# Fitting a nanobody to an acidic, aromatic patch

How does a protein grip a surface where charged and oily groups sit side by side? Carboxylates give up their water reluctantly and need polar partners in return, while neighboring aromatic rings call for hydrocarbon cover. That is the problem posed by our site on a bacterial MmcQ/YjbR family DNA-binding protein.

Here is the target: MNKKELIDFCLSLGPTFADTPFAKMEKGQPTVVMRHLKNKKSFAYISEREGRVNIAIKQKPEIAIELRDFFADINPAFHMNKTHWNDVLLGGDVADEQVCKMVEQSYDLIKPKR

And here is the starting nanobody: QVQLQESGGGLVQPGGSLRLSCAASGFTFSDYSMSWVRQAPGEGREWVSYISRSGSFTYYADSVKGRFTIARDNVKNTLYLLMDSLKSDDTAVYYCARHARGTKGGFNVGNLDVWGQGTQVTVSS

Backbone model:
Amino acid sequence: MNKKELIDFCLSLGPTFADTPFAKMEKGQPTVVMRHLKNKKSFAYISEREGRVNIAIKQKPEIAIELRDFFADINPAFHMNKTHWNDVLLGGDVADEQVCKMVEQSYDLIKPKR
Amino acid sequence: QVQLQESGGGLVQPGGSLRLSCAASGFTFSDYSMSWVRQAPGEGREWVSYISRSGSFTYYADSVKGRFTIARDNVKNTLYLLMDSLKSDDTAVYYCARHARGTKGGFNVGNLDVWGQGTQVTVSS
Repeated sequence: MNKKELIDFCLSLGPTFADTPFAKMEKGQPTVVMRHLKNKKSFAYISEREGRVNIAIKQKPEIAIELRDFFADINPAFHMNKTHWNDVLLGGDVADEQVCKMVEQSYDLIKPKR
Repeated sequence: QVQLQESGGGLVQPGGSLRLSCAASGFTFSDYSMSWVRQAPGEGREWVSYISRSGSFTYYADSVKGRFTIARDNVKNTLYLLMDSLKSDDTAVYYCARHARGTKGGFNVGNLDVWGQGTQVTVSS
């Protein structure tokens, strides 16, 4: 799964949009922030690290710890609250299907309540 | 002393079921993620299944997915492997093993720091 496919997946989850709020300060490809349309809150941060796609997603703290314990390519988010956010590096030990499931869970955790 | 003791192995017919148990002692069982690993005669060790400290996250090798279930009881300090739809290829010594603190569980047996003695599972007609 490449960066464009991952962005397209995030957009497919519901009323969402992408922006690049750090583009002026970044060199190379910008970090893409995936947001809910209604509340504008971010549920994913998509970037590149040494030629690999990275996605930061929000998780319940207990789930975040257990995923870090298993997957080599799931680690505490570098730029986000480490209690709730993990960095997931694609192309390693995390299958694309598992990445998609975690993104869905982040989307659902942050979405507007009824 | 830190110890893992497996039980529940035996001879079973193809298509049969078996439940393995692993009793843990000498350490705080609920602080450690655990795995089952098997070794067939003349083969290397094959990682079978992983369970997180709380038991809420489990993962399986493709060769056993859908047939085996890992579980734990942190009150009784016991790890389980429920094996269903057994095949001749499942014949092996099955080991209960503990993941070292501060290491990734993953598919790597190199991070397993305590091993049981193993229990033989034989699947034959």

Numbering runs sequentially along each chain and follows no antibody scheme. All the structures and outcomes we will discuss come from computation, not measurement.

At the outset, the binder's second complementarity-determining loop, CDR2, lies against a target helix carrying Glu66, Asp69 and Phe70, while CDR3 meets the end of that helix. We compare each variant with the parent sequence, meaning the best design so far.

## 1. Ser52Arg, Gly106Leu

Binder Ser52 hydrogen-bonds to target Glu66, and binder Gly106 bonds backbone to backbone with target Phe70. Replacing both is computed to be strongly unfavorable. The variant cannot be placed reliably on the target, so crowding by the larger side chains is only an inference.

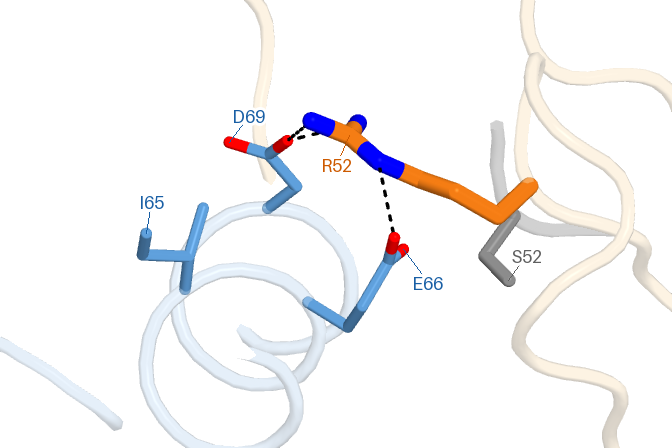
Ser52Arg near target Ile65, Glu66 and Asp69, with the old side chain gray, the new one orange and target residues blue. In every panel, a dashed line is a polar contact in that particular model; the discussion ignores those that don't recur across predictions.

## 2. Ser52Arg, Ser56Tyr, Phe107Asn

Both binder serines hydrogen-bond to target Glu66, and binder Phe107 rests against target Phe70. By the score, this variant is inferior. No trustworthy complex emerges, but arginine and tyrosine may be too bulky to gather around the glutamate.

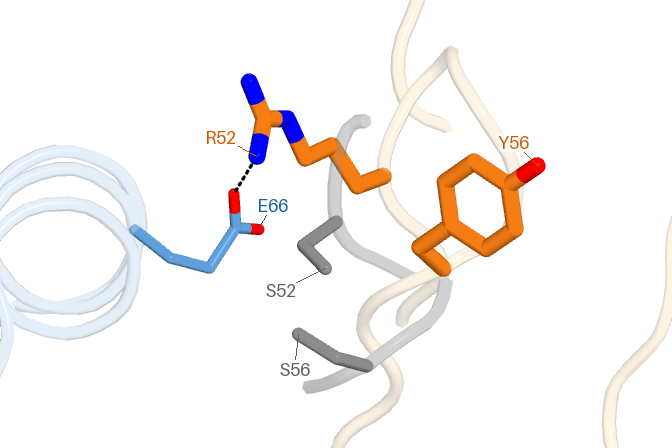
Ser52Arg and Ser56Tyr beside target Glu66.

## 3. Ser52Arg, Ser56Tyr, Phe107His

Take the same substitutions beside target Glu66, but let histidine replace the phenylalanine touching target Phe70. The result is again inferior by the score, and its geometry is uncertain. Keeping a ring at binder position 107 brings no rescue, which casts suspicion on the shared serine substitutions.

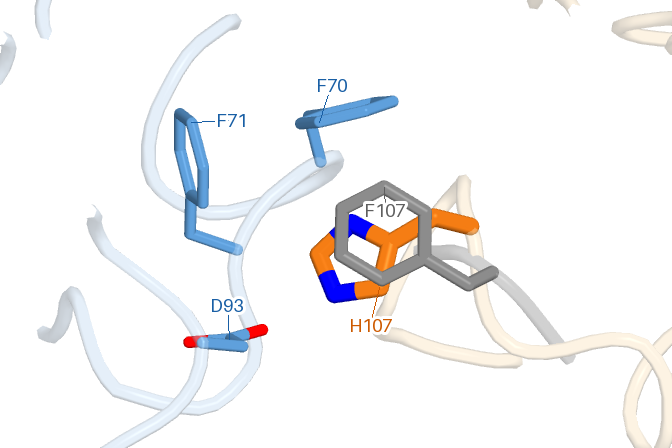
Phe107His with target Phe70, Phe71 and Asp93.

## 4. Ser54Asn, Phe57Trp, Thr103Gly

In the binder, Ser54 bonds to target Glu66, Phe57 nestles against target Leu67, Phe70 and Phe71, and Thr103 grazes target Asp69. This combination is far inferior by the score. We have no dependable structure, though tryptophan could overfill the space that phenylalanine occupies.

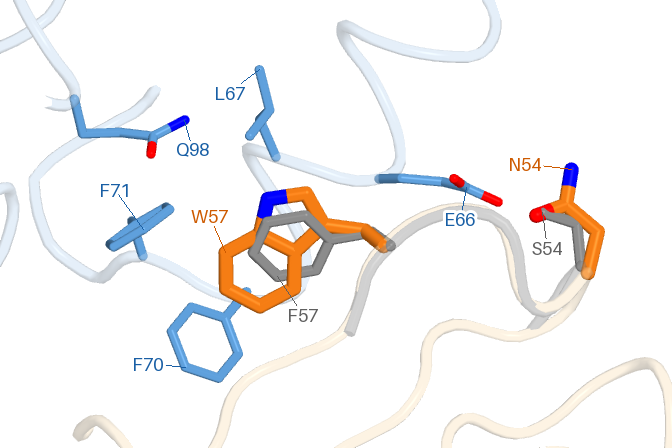
Phe57Trp and Ser54Asn laid onto the parent's pose, near target Glu66, Leu67, Phe70 and Phe71.

## 5. Ser52Asp, Phe57Leu, Gly105Asp

Binder Ser52 meets target Glu66, binder Phe57 covers the hydrophobic patch, and binder Gly105 shares a backbone hydrogen bond with target Asp69. These substitutions are computed to be highly unfavorable. The new contacts are unresolved, but added carboxylates would plausibly be repelled by this acidic helix.

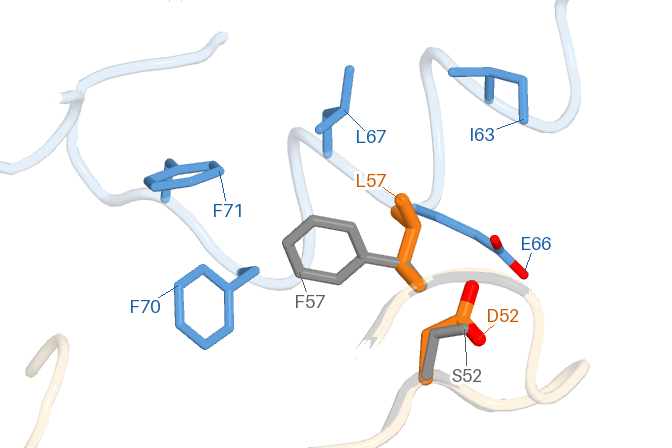
Phe57Leu and Ser52Asp overlaid on the parent's pose, with target Glu66, Leu67, Phe70 and Phe71.

## 6. Phe57Trp, Thr103Val

Here we change the binder ring lying on target Leu67, Phe70 and Phe71, along with the threonine skimming target Asp69. The pair is computed to be unfavorable and yields no clear binding arrangement. Since the threonine makes so little contact, tryptophan is the likelier cause.

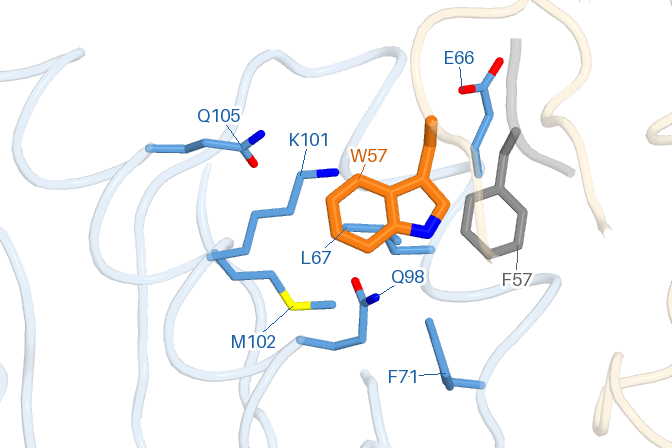
Phe57Trp among target Glu66, Leu67, Phe71 and Gln98.

## 7. Lys104Thr, Gly106Val

Binder Lys104 hydrogen-bonds to the target backbone at Arg68, Phe71 and Ile74, and also to target Asn75. Binder Gly106 bonds to the backbone of target Phe70. The variant is much inferior by the score. Its placement is doubtful, but threonine has neither the reach nor the charge of lysine and probably cannot sustain that network.

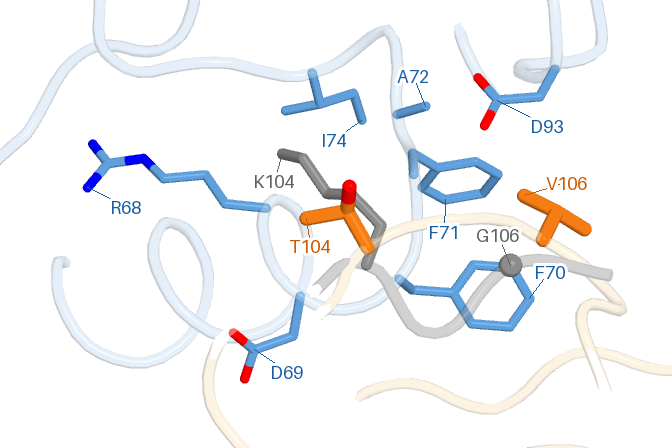
Lys104Thr and Gly106Val near target Arg68, Phe70, Phe71 and Ile74.

## 8. Tyr50Trp, Gly106Phe

Both binder positions address target Phe70, Tyr50 through packing and Gly106 through its backbone. Enlarging them is computed to be very unfavorable. Without a reliable model of the complex, we can only suggest that the extra bulk holds the loops off the helix.

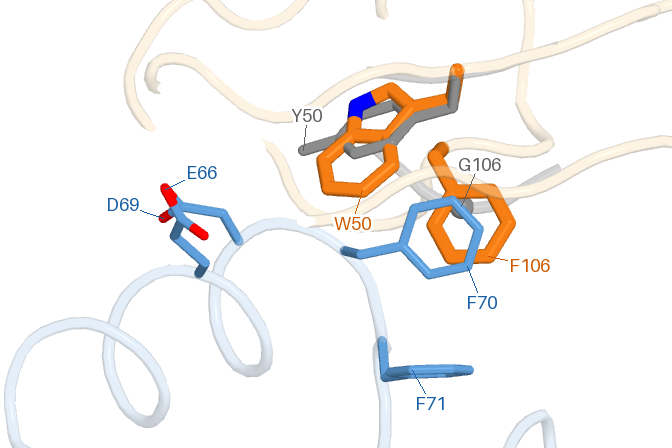
Tyr50Trp and Gly106Phe laid onto the parent's pose, beside target Asp69, Phe70 and Phe71.

## 9. Tyr59Asp, Lys104Asn, Gly106Leu

Binder Tyr59 leans on target Phe70 and Phe71, while binder Lys104 and Gly106 hold the target backbone nearby. By the score, the variant is far inferior. No firm contacts can be assigned; it may sacrifice aromatic packing and hydrogen bonding together.

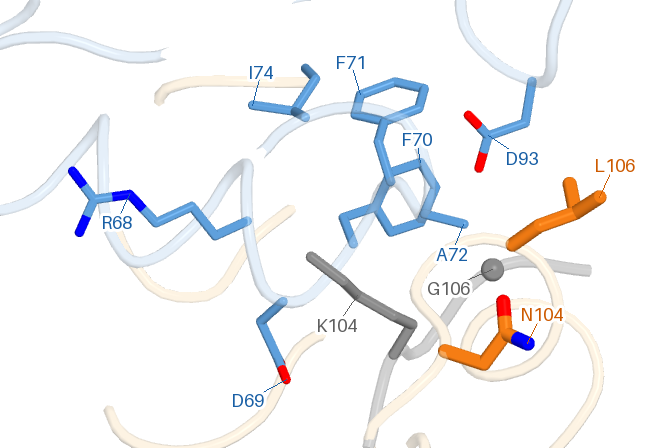
Lys104Asn and Gly106Leu with target Arg68, Phe70, Phe71 and Ile74.

## 10. Arg53Asn, Lys104Arg

Binder Arg53 forms a salt bridge with target Asp69, and binder Lys104 reaches backbone carbonyls around the helix end. This change is computed to be unfavorable, leaving the binding mode unclear. Asparagine cannot make a salt bridge, and arginine's flat guanidinium may fit poorly where a compact ammonium group sits. Either could be responsible.

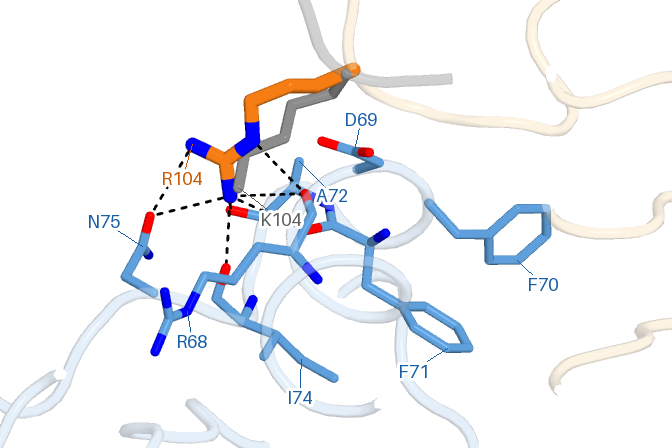
Lys104Arg near target Arg68, Phe71, Ile74 and Asn75.

## 11. Arg53Leu, Lys104Phe

Now those same binder residues, partners of target Asp69 and the helix end, become hydrophobic. The variant is greatly inferior by the score. It has no convincing docked structure, and the likely difficulty is that neither new side chain offers charge or hydrogen bonds.

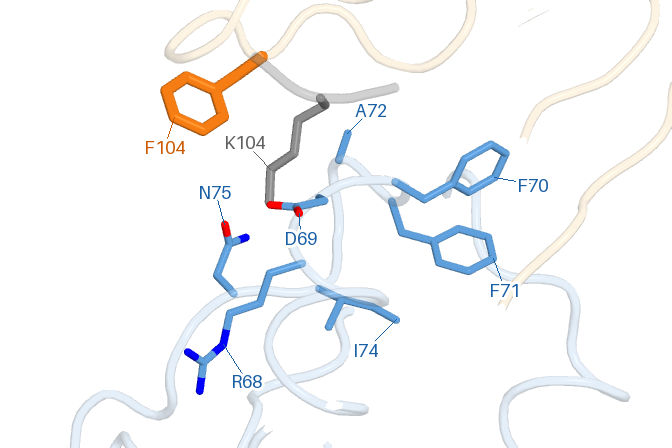
Lys104Phe superimposed on the parent's pose, with target Arg68, Phe71, Ile74 and Asn75.

## 12. Tyr50Leu, Phe57Ser, Gly105Ala

Binder Tyr50 and Phe57 both touch target Phe70, and binder Gly105 bonds to the backbone of target Asp69. Together the substitutions are computed to be strongly unfavorable. The geometry is unsettled, but thinner hydrophobic cover and an altered CDR3 turn could each contribute.

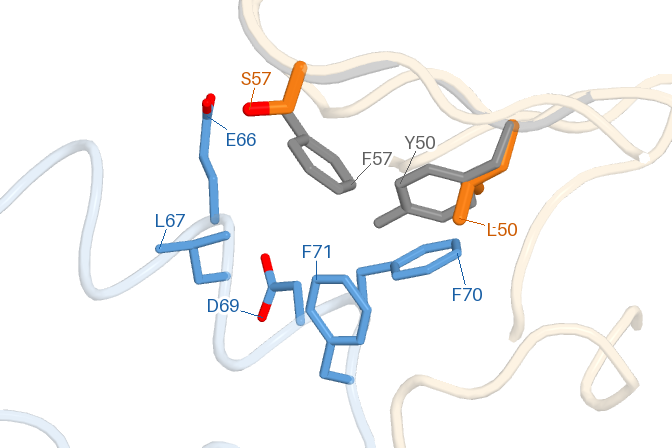
Phe57Ser and Tyr50Leu laid onto the parent's pose, near target Leu67, Phe70 and Phe71.

## 13. Lys104Phe, Gly106Phe

Suppose the binder's lysine and glycine, which hydrogen-bond to the backbone around target Phe70 and Phe71, both become phenylalanine. That is far inferior by the score, with no credible placement. Despite the rings nearby, this stretch of target seems to need polar partners and a close approach.

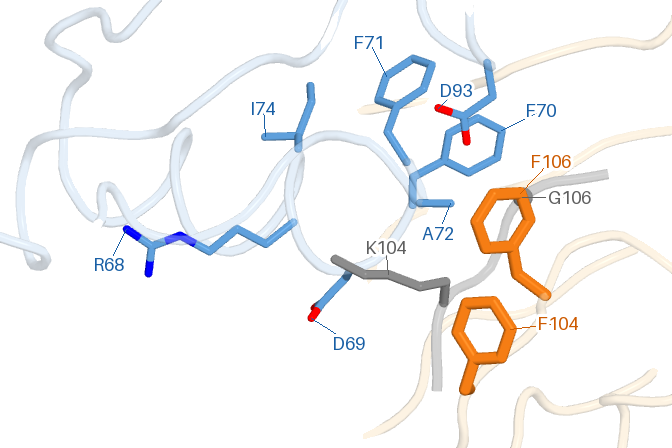
Lys104Phe and Gly106Phe overlaid on the parent's pose, with target Arg68, Phe70, Phe71 and Ala72.

## 14. Arg53Lys, Ser56Lys, Gly106Trp

These binder positions contact target Asp69, Glu66 and Phe70, respectively. The set is computed to be highly unfavorable, and its contacts remain unknown. Lysines suit an acidic surface in principle, so bulk is a reasonable suspect, especially where tryptophan replaces glycine.

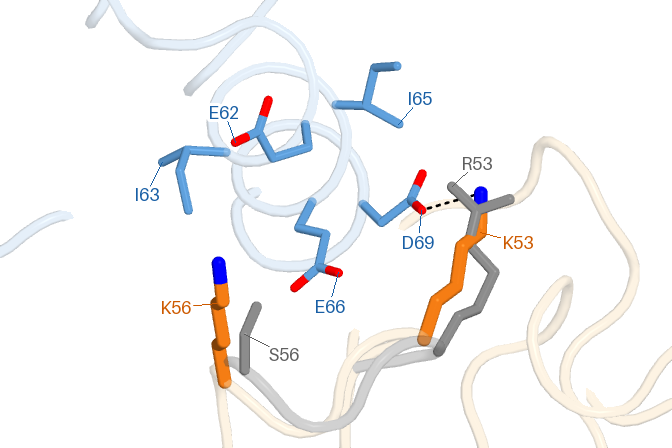
Arg53Lys and Ser56Lys near target Glu62, Glu66 and Asp69.

## 15. Tyr50Asn, Ser54Ala, Ser56Asp

Binder Tyr50 lies against target Phe70, and both serines hydrogen-bond to target Glu66. The variant is inferior by the score, so the starting design remains the parent sequence. We lack a secure structure, but losing a ring and bringing acid next to acid may both be costly.

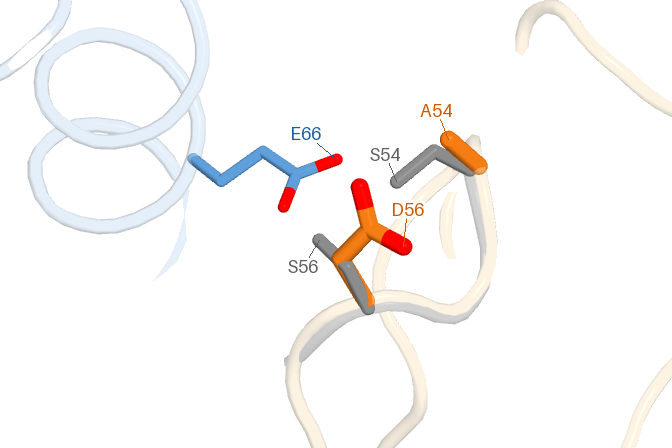
Ser56Asp and Ser54Ala laid onto the parent's pose beside target Glu66.

## 16. Ser52Gly, Ser56Ala

Binder Ser52 and Ser56 each offer a hydroxyl to target Glu66, and Ser52 also presses against it. Removing those hydroxyls is computed to be strongly favorable, and this variant becomes the parent sequence.

Binder Gly52 now only brushes the glutamate, while the backbones of binder Arg53, Ala56 and Phe57 gain hydrogen bonds to it. Ala56 also packs against target Glu62 and Ile63. A likely reading is that trimming the side chains lets the carboxylate settle into the loop, where backbone amides take over from the hydroxyls. Because the substitutions arrive together, we cannot credit either alone.

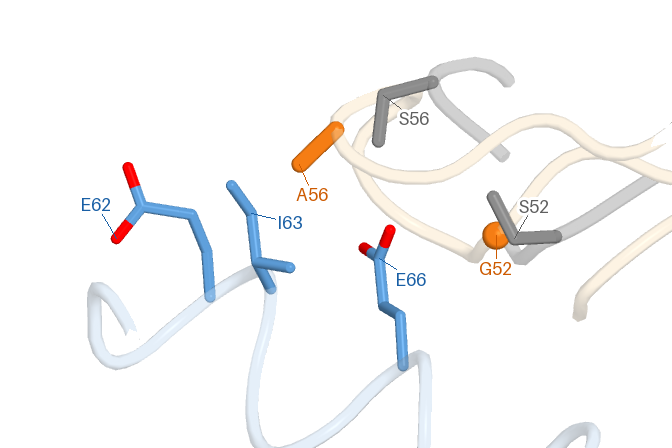
Ser56Ala and Ser52Gly with target Glu62, Ile63 and Glu66.

## 17. Tyr50His, Tyr59Lys, Gly106Ala

Both binder tyrosines touch target Phe70, Tyr59 also reaches target Phe71, and binder Gly106 supplies its backbone bond to Phe70. Against the new parent sequence, this variant is inferior by the score and is set aside.

Binder His50 and Lys59 still contact target Phe70, and the lysine adds a salt bridge to target Asp93 and a hydrogen bond to its backbone. But binder Ala106 makes no lasting contact, binder Trp47 leaves Phe70, and binder Ala56 and Phe57 lose their backbone bonds to target Glu66. The new ion pair apparently cannot make up for these losses.

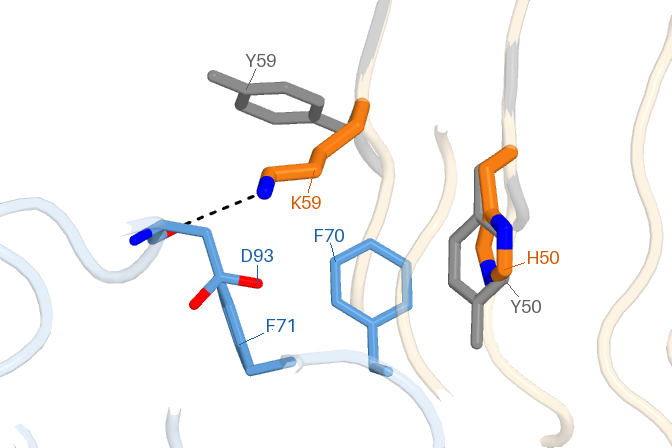
Tyr59Lys and Tyr50His near target Phe70, Phe71 and Asp93, with the old binder laid onto the new pose.

## 18. Ala56Asn, Phe57Ile, Tyr59Met

Binder Ala56 touches target Glu62 and Ile63, while binder Phe57 and Tyr59 cover target Phe70 and Phe71. The change is computed to be roughly neutral, and the parent sequence stays.

Binder Asn56 adds a side-chain hydrogen bond to target Glu66, although binder Arg53 and Ser54 lose bonds to it. Binder Ile57 packs against target Glu66 and Leu67, and binder Met59 maintains contact with both target rings. Positions 56 and 57 keep their backbone bonds, and the remaining gains and losses seem to cancel.

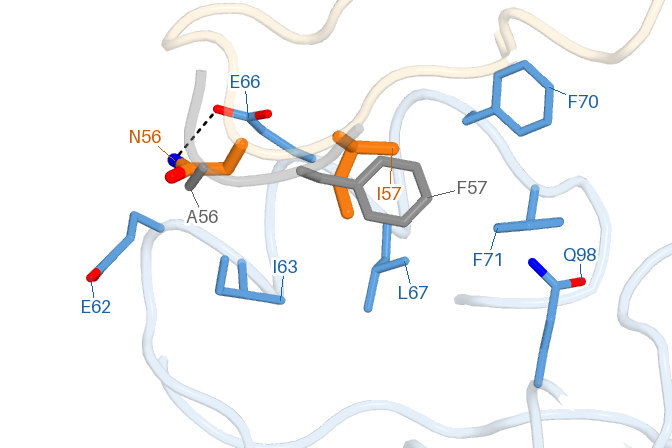
Phe57Ile and Ala56Asn among target Ile63, Glu66, Leu67 and Phe70.

## 19. Ser54Arg, Phe107Thr, Val109Leu

Binder Ser54 bonds to target Glu66 through both backbone and side chain, binder Phe107 rests on target Phe70, and binder Val109 has no persistent target contact. This variant is superior by the score, and its substitutions are carried forward.

Binder Arg54 keeps the backbone bond to target Glu66, binder Gly55 gains one, and binder Ala56 now packs against that glutamate. Binder Thr107 scarcely reaches target Phe70, binder Trp47 loses contact with it, and Leu109 still has no steady partner. A snugger loop or added positive charge near the acidic helix may help, but the contacts do not reveal which substitution matters.

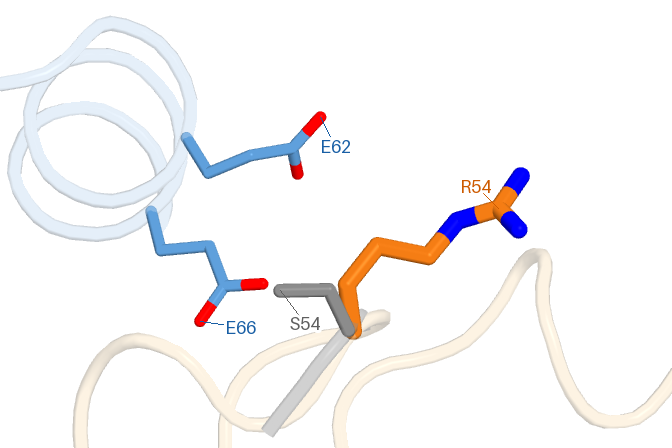
Ser54Arg beside target Glu62 and Glu66.

## What this target asks of a binder

The best design overall is variant 19, carrying Ser52Gly, Ser54Arg, Ser56Ala, Phe107Thr and Val109Leu. It is far superior to the start by the score, and its interface is predicted with confidence.

Its sequence is: QVQLQESGGGLVQPGGSLRLSCAASGFTFSDYSMSWVRQAPGEGREWVSYIGRRGAFTYYADSVKGRFTIARDNVKNTLYLLMDSLKSDDTAVYYCARHARGTKGGTNLGNLDVWGQGTQVTVSS

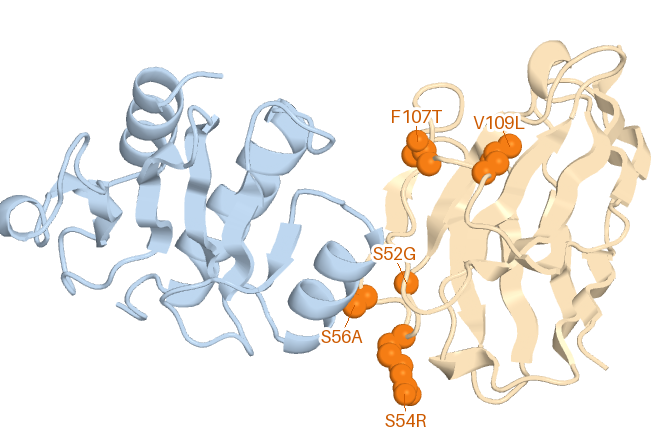
The whole final complex, with the target pale blue, the binder pale orange and side chains that differ from the start as orange spheres.

The predictions favor cradling target Glu66 in the backbone of binder residues 54 to 57. Glycine at 52 with alanine at 56 suits that arrangement, and asparagine at 56 appears tolerable. Around it, positive side chains meet other acids: in the final model, binder Arg53 pairs with target Asp69, and binder framework Lys65 with target Glu97.

They also favor hydrophobic cover for target Leu67, Phe70 and Phe71, supplied by binder Tyr50, Phe57 and Tyr59. Isoleucine at 57 and methionine at 59 are tolerated in one combination, and a ring at 107 appears dispensable. At the helix end, the preferred binder residues are Lys104, reaching the target's carbonyls, and Gly105 and Gly106, letting backbone meet backbone.

Since every variant combines substitutions, the warnings for individual positions are inferences. With that caution, the predictions argue against bulky or acidic side chains at binder positions 52 and 56, tryptophan at 57, loss of Arg53 or Lys104, and any side chain at 105 or 106.